# Mutating a minibinder against a bacterial YkgJ family cysteine cluster protein

Target sequence: MPSTEQTAPTPDWFEGGVHFRCKGPECGDCCSGKRGPGAVWVNLAEMQQLADVMKLTLDQFTRRYVRRMGRGYSLIERANNDCIFYLPDKGCAVYEARPTQCRTYPFWGRIMAAREKWEQEAQQCPGINADETLVSAEEVRRQLKVDDGRH

Starting minibinder: MTKEEIKKKTKEYFKKEFGLDLDVDGLELPDKGKLIVFVYDFNINKELAKASFNKDENGEYKYKSAYPGEYKDPEIDFAKVLKEFLESIR

The predicted pose of the binder on its target:
């Protein structure tokens, strides 16, 4: 039994790609508090981008919309756990300037770790498995790297 | 004062006056010359107050304003407490 016959690394479960397309700003499912308490983590660059879109200074933006959370910083949430920028009938008010976390969703390490995790997320996000838009494994890996590097 | 001096003095003040072991962290903003300090309580996982500072010609941060945090305590106005403290050490 040669040791060199160890199997090649197992391909990622998504090697054939996955089907995903964000329903757009009006959806807001991932922004809503129906998923419970959460965080939209933001760094200084993302805070600046949001401030620019809202025509605020960075000081004004961070004072009004950013909270300290654990060892990091998050957008504030309403009492019902909605992201502050979620508008129930309109979705994300700042969609074009979404933080990296929101841009890379659902291509996060936790979600892509197993097909089971992906299928569980599909129960919540209407864009997962919902149409024929194929996202290649290469693109999934690129998104995973982008999401991992946002810290 | 430097960012680290502000953090240390603020933490010590809340410990001395209220017996609270709060975490105080500062975020130096990219537009240089501005600092926001956040006062956080890990026991309730809530931000109690924040304050902003402008850097002067000598590179030292000077207190500008204090603001409410996420948590609204029924008995203590933490933004007012922070404001009065920071004004006392200007």
């Amino acid at each position: 039994m040669p040791s060199t016959e160890q199997t090649a690394p197992t391909p990622d479960w998504f090697e054939g790609g996955v089907h995903f397309r964000c329903k757009g700003p009006e959806c807001g499912d991932c922004c809503s508090g129906k998923r419970g308490p959460g965080a939209v983590w933001v760094n200084l660059a993302e805070m600046q981008q949001l401030a620019d879109v809202m025509k605020l200074t960075l000081d004004q933006f961070t004072r009004r919309y950013v909270r300290r959370m654990g060892r990091g910083y998050s957008l504030i949430e309403r009492a019902n756990n909605d992201c502050i920028f979620y508008l129930p009938d309109k979705g994300c008010a700042v969609y074009e300037a979404r933080p990296t976390q929101c841009r890379t969703y659902p291509f996060w390490g936790r979600i892509m770790a197993a097909r089971e995790k992906w299928e569980q997320e599909a129960q919540q996000c209407p864009g997962i498995n919902a149409d024929e838009t194929l996202v290649s494994a290469e693109e999934v890996r690129r998104q995973l790297k982008v999401d991992d590097g946002r810290h | 004062m430097t960012k680290e001096e502000i953090k240390k003095k603020t933490k010590e003040y809340f410990k001395k006056e209220f017996g609270l072991d709060l975490d105080v962290d500062g975020l130096e903003l990219p537009d240089k010359g501005k600092l926001i300090v956040f006062v956080y309580d890990f026991n309730i996982n809530k931000e109690l107050a924040k304050a902003s500072f402008n850097k002067d010609e000598n590179g030292e941060y000077k207190y500008k304003s204090a603001y409410p945090g996420e948590y609204k305590d029924p008995e203590i106005d933490f933004a007012k407490v922070l404001k009065e403290f920071l004004e006392s050490i200007r």

Every structure and binding effect described here was predicted by computation, not measured.

## Tyrosine 40 to lysine

Relative to the starting design, tyrosine 40 to lysine weakened the predicted association. From the binder's second strand, Tyr40 had rested against target Arg68, Met69 and Gly70 and hydrogen-bonded to the Gly70 backbone. The mutant had no reliable pose, possibly because lysine brought positive charge beside Arg68.

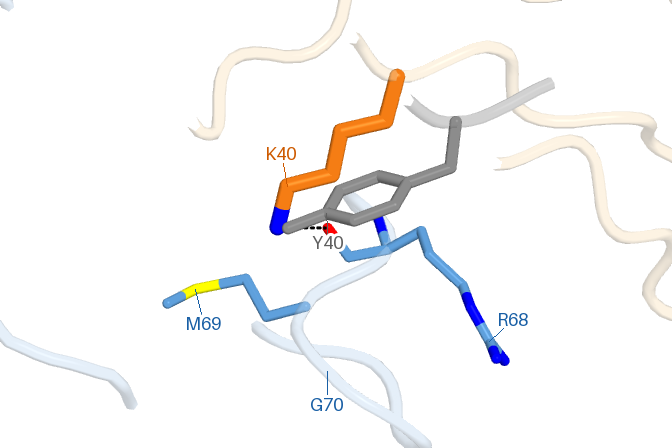
Tyrosine 40 to lysine near target Arg68, Met69 and Gly70, with the old side chain gray, the new one orange and target residues blue. The close-ups each come from a single predicted structure, whose polar contacts are dashed; some don't hold up in repeat predictions, and the text doesn't count them.

## Lysine 64 to glutamate

Lysine 64 to glutamate was predicted to enhance affinity and gave the new working design. On the binder's fourth strand, Lys64 had only grazed target Asp59. Glutamate placed a like charge there, normally a penalty, but binder Lys34 gained a salt bridge to Asp59, which may have outweighed it.

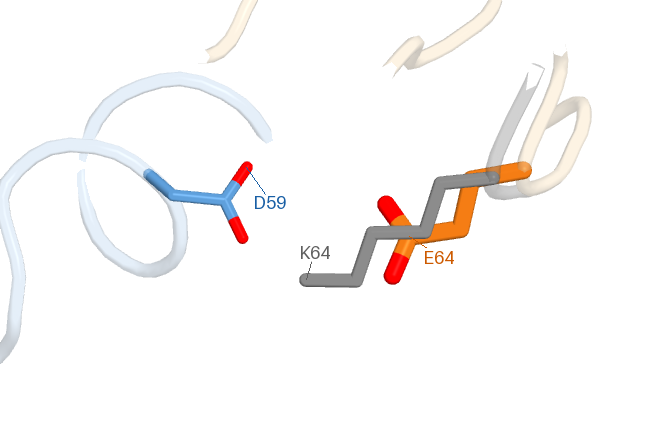
Lysine 64 to glutamate near target Asp59.

## Phenylalanine 42 to glutamate

The phenylalanine 42 to glutamate mutant performed on par with the working design in the prediction and was not kept. This loop position lost its packing against target Gly70 and Arg71. Perhaps in compensation, binder Asp25 gained a salt bridge to target Arg68, and binder Phe38 reached target Val66.

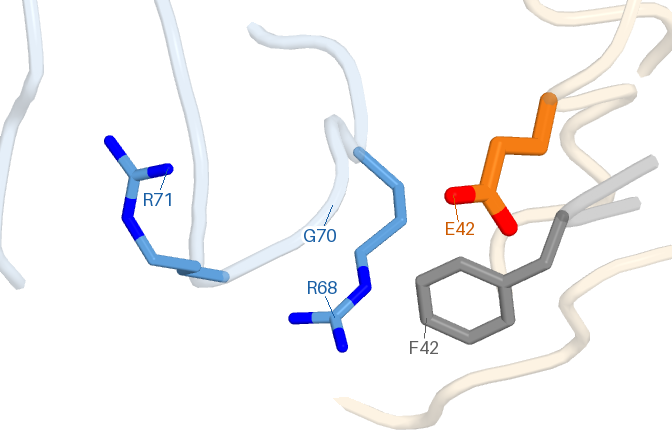
Phenylalanine 42 to glutamate near target Arg68, Gly70 and Arg71.

## Glutamate 70 to aspartate

Glutamate 70 to aspartate left computed binding about the same and was not adopted. Both acids formed a salt bridge from this binder loop to target Arg67, so the shorter side chain apparently sufficed.

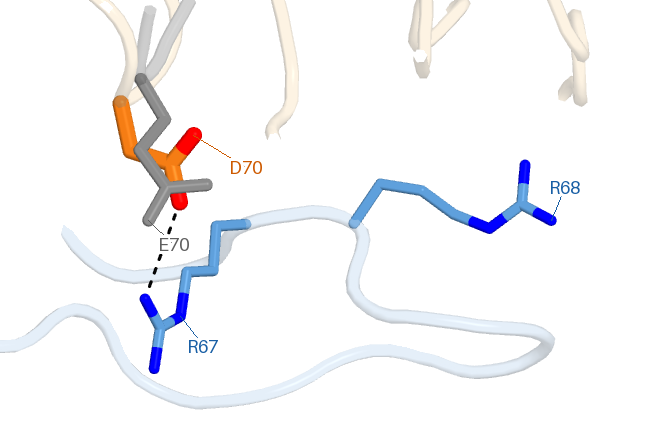
Glutamate 70 to aspartate near target Arg67 and Arg68.

## Tyrosine 40 to alanine, lysine 50 to glutamine, glutamate 70 to aspartate

For this mutant, the predicted result was a large loss of binding, with no dependable pose. It gave up the Tyr40 ring and replaced Lys50, which had lain against target Arg63 from the binder's third strand. Aspartate 70 had been tolerated alone, so suspicion fell on the other two mutations, singly or together.

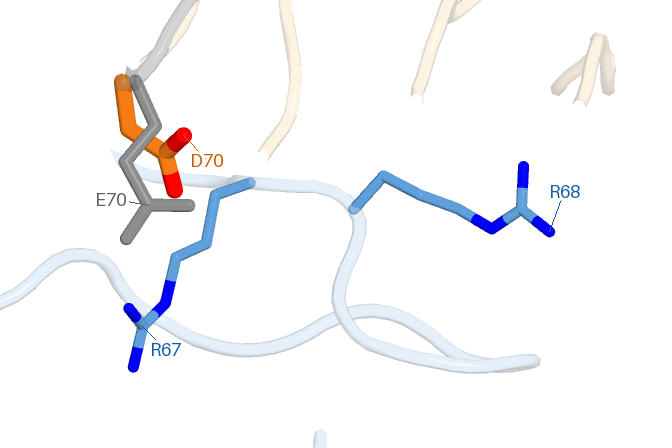
Glutamate 70 to aspartate, overlaid on the earlier design's pose, near target Arg67 and Arg68.

## Aspartate 23 to threonine, glutamate 47 to leucine, glutamate 70 to alanine

The computed binding call for these mutations was much weaker, and the binder could not be placed with confidence. Binder Asp23 and Glu70 had formed salt bridges with target Arg68 and Arg67, respectively, while binder Glu47 had hydrogen-bonded to the Arg68 backbone. Removing all three acids plausibly left those arginines poorly compensated.

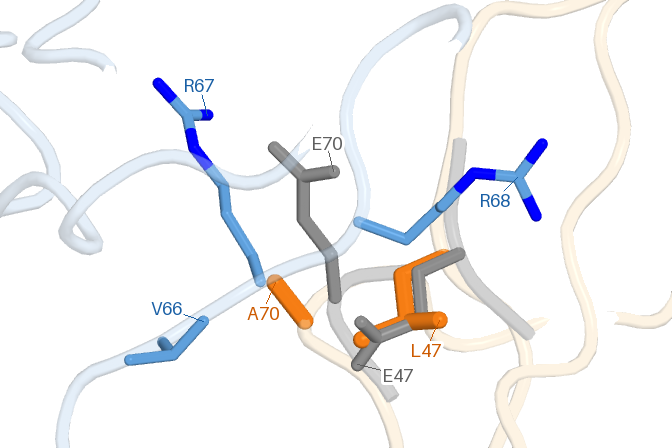
Glutamate 47 to leucine and glutamate 70 to alanine, overlaid on the earlier pose, near target Val66, Arg67 and Arg68.

## Lysine 34 to arginine, tyrosine 40 to alanine, phenylalanine 42 to asparagine

Together, these mutations strengthened the modelled association and were carried forward. Binder Arg34 kept the salt bridge to target Asp59, despite sitting near target Arg63. Ala40 retained only the packing on target Arg68, but Asn42 hydrogen-bonded to the target's Gly70 backbone, as Tyr40 had done. Binder Asp23 and Asp25 also packed against Arg68, with Asp25 adding a salt bridge. No single mutation could be credited, but neither aromatic ring was essential in this combination.

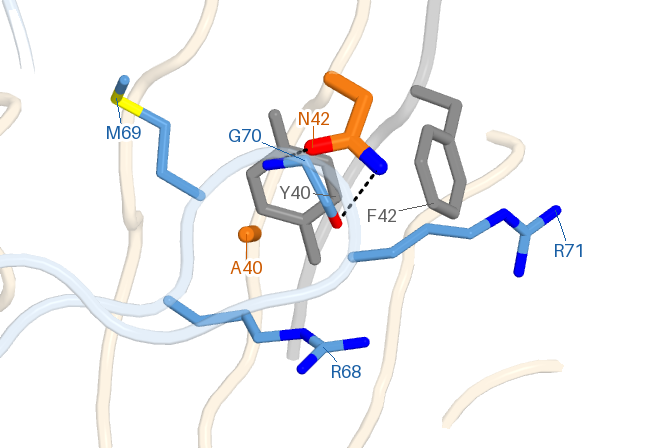
Tyrosine 40 to alanine and phenylalanine 42 to asparagine near target Arg68, Met69, Gly70 and Arg71.

## Glutamate 47 to phenylalanine

Glutamate 47 to phenylalanine was predicted to reduce affinity sharply, leaving no trustworthy pose. On the binder's third strand, Glu47 had packed against target Arg67 and hydrogen-bonded to the Arg68 backbone. A bulky, nonpolar ring probably fitted badly against this polar strand edge.

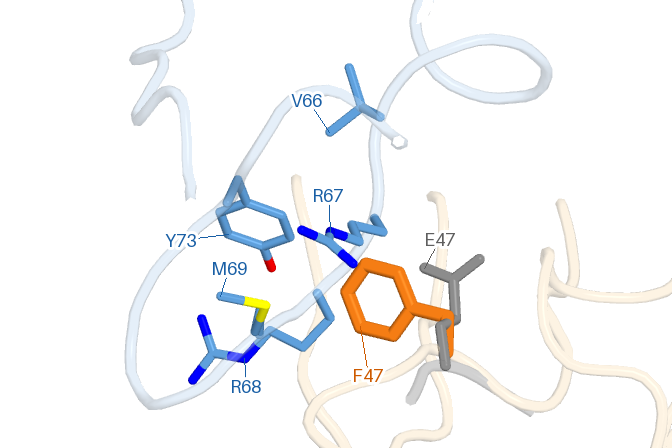
Glutamate 47 to phenylalanine, overlaid on the earlier pose, near target Val66 through Met69 and Tyr73.

## Aspartate 25 to glutamate, isoleucine 36 to leucine, glutamate 47 to serine

This mutant was predicted to outperform the working design and replaced it. Binder Leu36 packed on target Thr62 as well as Arg63. Glu25 still lay against target Arg68 but lost the salt bridge and a hydrogen bond to target Tyr73. Ser47 made only glancing contact, while binder Asn45 gained a backbone hydrogen bond to target Arg67. Binder Glu70 traded its Arg67 salt bridge for packing on target Ile76. A closer fit may have offset the lost charge pairs.

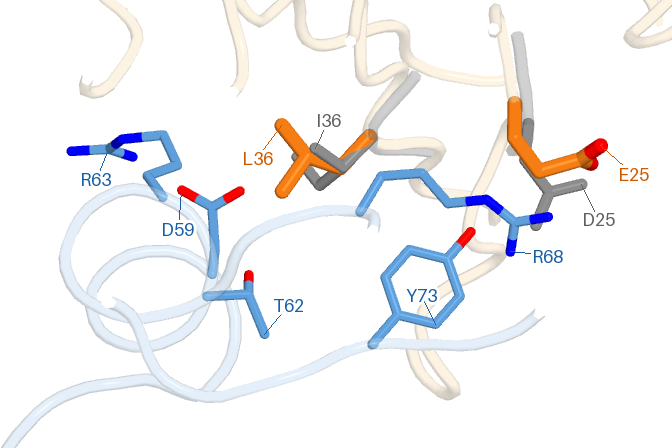
Aspartate 25 to glutamate and isoleucine 36 to leucine near target Asp59, Thr62, Arg63, Arg68 and Tyr73.

## Glycine 26 to glutamate, arginine 34 to glutamine, leucine 36 to aspartate

These mutations greatly weakened predicted binding, and no convincing pose emerged. Binder Gly26 had only brushed target Tyr73. Glutamine 34 could not form the salt bridge to target Asp59, and aspartate 36 put a charge where leucine had covered target Thr62 and Arg63. Any of the three could have contributed.

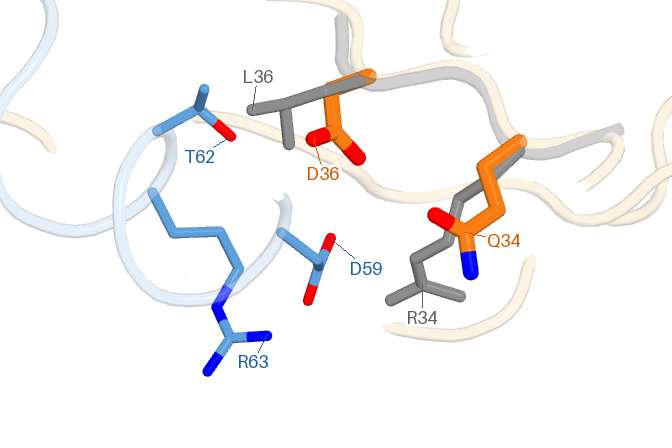
Leucine 36 to aspartate and arginine 34 to glutamine, overlaid on the earlier pose, near target Asp59, Thr62 and Arg63.

## Tyrosine 67 to glutamate

For tyrosine 67 to glutamate, the computed result was a large loss, with the pose uncertain. From the binder's fourth strand, Tyr67 had packed on target Arg63. Although glutamate offered the opposite charge, that arginine seemed to prefer a broad aromatic surface.

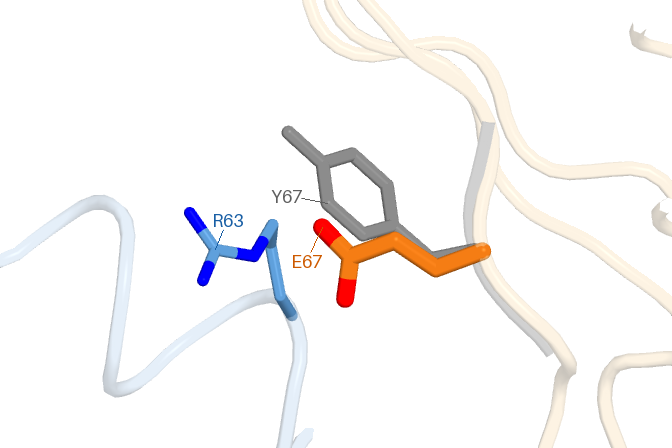
Tyrosine 67 to glutamate, overlaid on the earlier pose, near target Arg63.

## Alanine 40 to lysine

The predicted call for alanine 40 to lysine was far weaker binding, without a settled pose. Binder Ala40 had touched target Arg68. Since both tyrosine and alanine had been accommodated here and lysine had now lost twice, positive charge was a likelier problem than size.

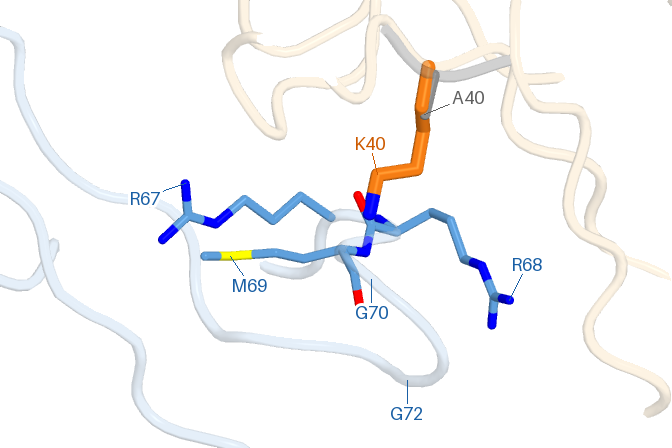
Alanine 40 to lysine, overlaid on the earlier pose, near target Arg67 through Gly70 and Gly72.

## Phenylalanine 38 to isoleucine

Relative to the working design, phenylalanine 38 to isoleucine severely weakened the modelled association and left the pose unresolved. From the binder's second strand, Phe38 had spanned target Val66, Arg67, Arg68 and Tyr73. Isoleucine, though hydrophobic, presumably lacked the reach and flat face to cover that patch.

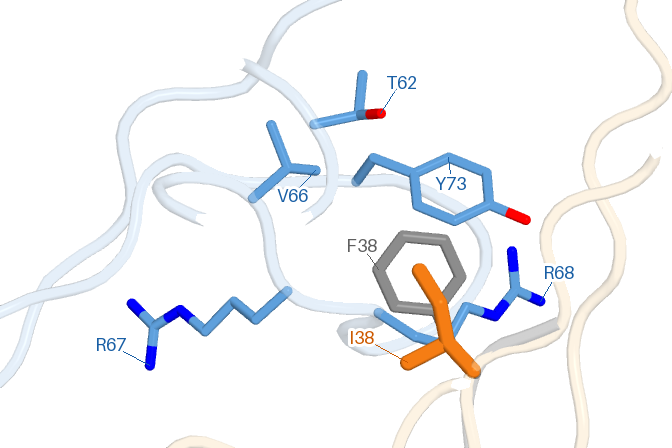
Phenylalanine 38 to isoleucine, overlaid on the earlier pose, near target Thr62, Val66, Arg67, Arg68 and Tyr73.

## Arginine 34 to methionine, serine 47 to aspartate, glutamate 70 to proline

This combination was computed to be strongly affinity-reducing and yielded no credible pose. Methionine removed the charge that paired with target Asp59, aspartate replaced a serine lightly touching target Arg67 and Arg68, and proline may have distorted the loop that met target Ile76. Their effects could not be separated.

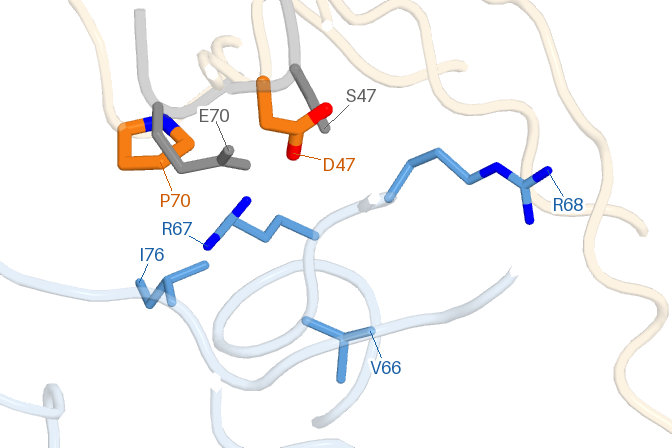
Serine 47 to aspartate and glutamate 70 to proline near target Val66, Arg67, Arg68 and Ile76.

## Aspartate 23 to phenylalanine, glutamate 25 to aspartate, arginine 34 to methionine

In the prediction, this mutant performed far worse than the working design. Binder Phe23 and Met34 still touched target Arg68 and Asp59, respectively, but the salt bridges were gone. Binder Asp25 regained its bonds to target Arg68 and Tyr73, which evidently did not compensate.

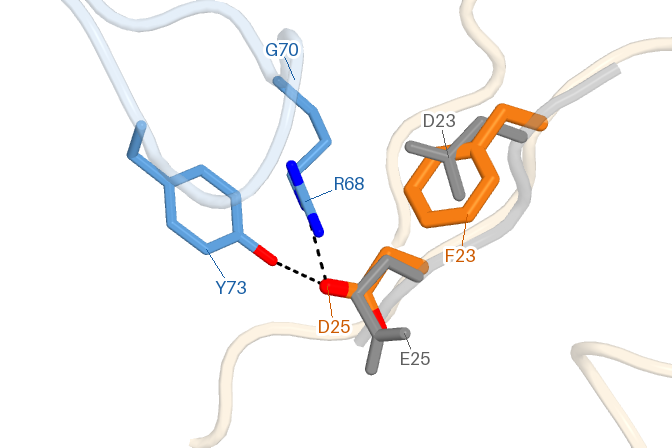
Glutamate 25 to aspartate and aspartate 23 to phenylalanine near target Arg68, Gly70 and Tyr73.

## Glutamate 25 to aspartate, leucine 27 to methionine, lysine 50 to arginine

These mutations weakened computed binding by a wide margin. Binder Asp25 recovered its polar bonds, Met27 kept leucine's contacts with target Leu44, Met47 and Tyr73, and Arg50 added a hydrogen bond to the target's Thr62 backbone. Binder Leu36 and Phe38 lost their packing on target Arg63 and Val66, respectively, and binder Lys46 approached target Arg67, but the contacts did not clearly explain so large a drop.

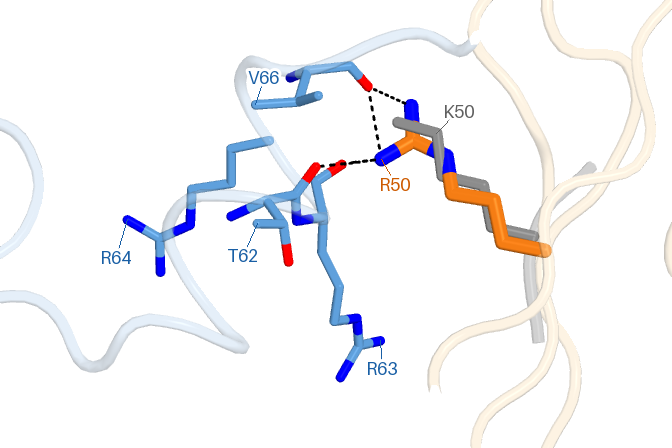
Lysine 50 to arginine near target Thr62, Arg63, Arg64 and Val66.

## Glutamate 25 to proline, leucine 29 to isoleucine, glutamate 70 to tyrosine

The predicted result here was a large loss of binding, with no well-defined pose. Binder Glu25 had rested on target Arg68, Leu29 on target Leu58 and Asp59, and Glu70 on target Ile76. Proline may have disrupted the binder's first strand, though no mutation was isolated.

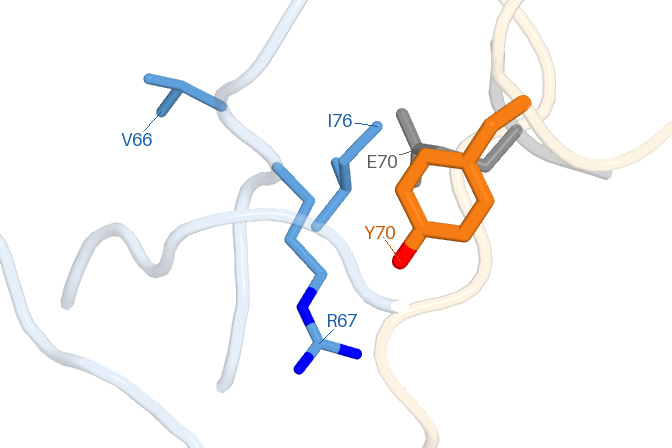
Glutamate 70 to tyrosine, overlaid on the earlier pose, near target Val66, Arg67 and Ile76.

## The resulting design

The best design carried Glu25, Arg34, Leu36, Ala40, Asn42, Ser47 and Glu64. It was predicted to bind far better than the start, with a confidently modelled interface.

Final sequence: MTKEEIKKKTKEYFKKEFGLDLDVEGLELPDKGRLLVFVADNNINKSLAKASFNKDENGEYKYESAYPGEYKDPEIDFAKVLKEFLESIR

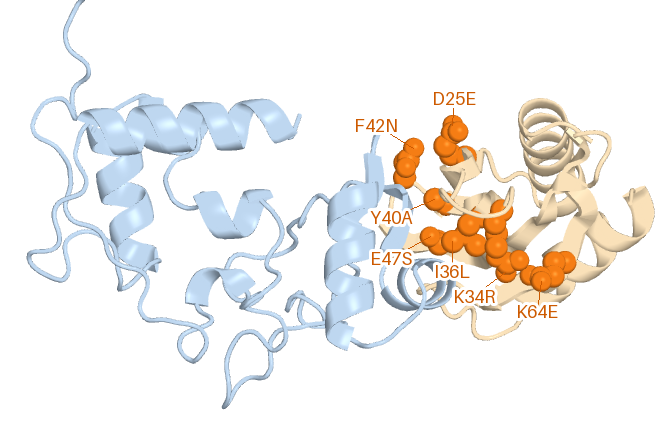
The whole final complex, with the target pale blue, the binder pale orange and side chains that differ from the start as orange spheres.

## What the predictions favored

The clearest preferences were for aromatic rings at binder position 38, over target Val66 to Arg68 and Tyr73, and at position 67, against target Arg63. Binder Leu27, Leu29, Pro30 and Leu36 supplied nonpolar packing on the target's helices, although none was tested alone.

Around that packing, the favored designs kept a positive residue at binder position 34 for target Asp59, an acid at 23 for target Arg68, and Lys50 bonded to the target backbone at Arg63 and Val66. Glutamate was preferred to lysine at binder position 64. Small or polar residues suited binder positions 40, 42 and 47, as parts of combined changes.

The predictions argued against lysine at binder position 40, a bulky hydrophobe at 47, replacing the ring at 38 or 67, and stripping several acids from around the target's arginines. Extra hydrogen bonds and salt bridges did not by themselves ensure better predicted binding.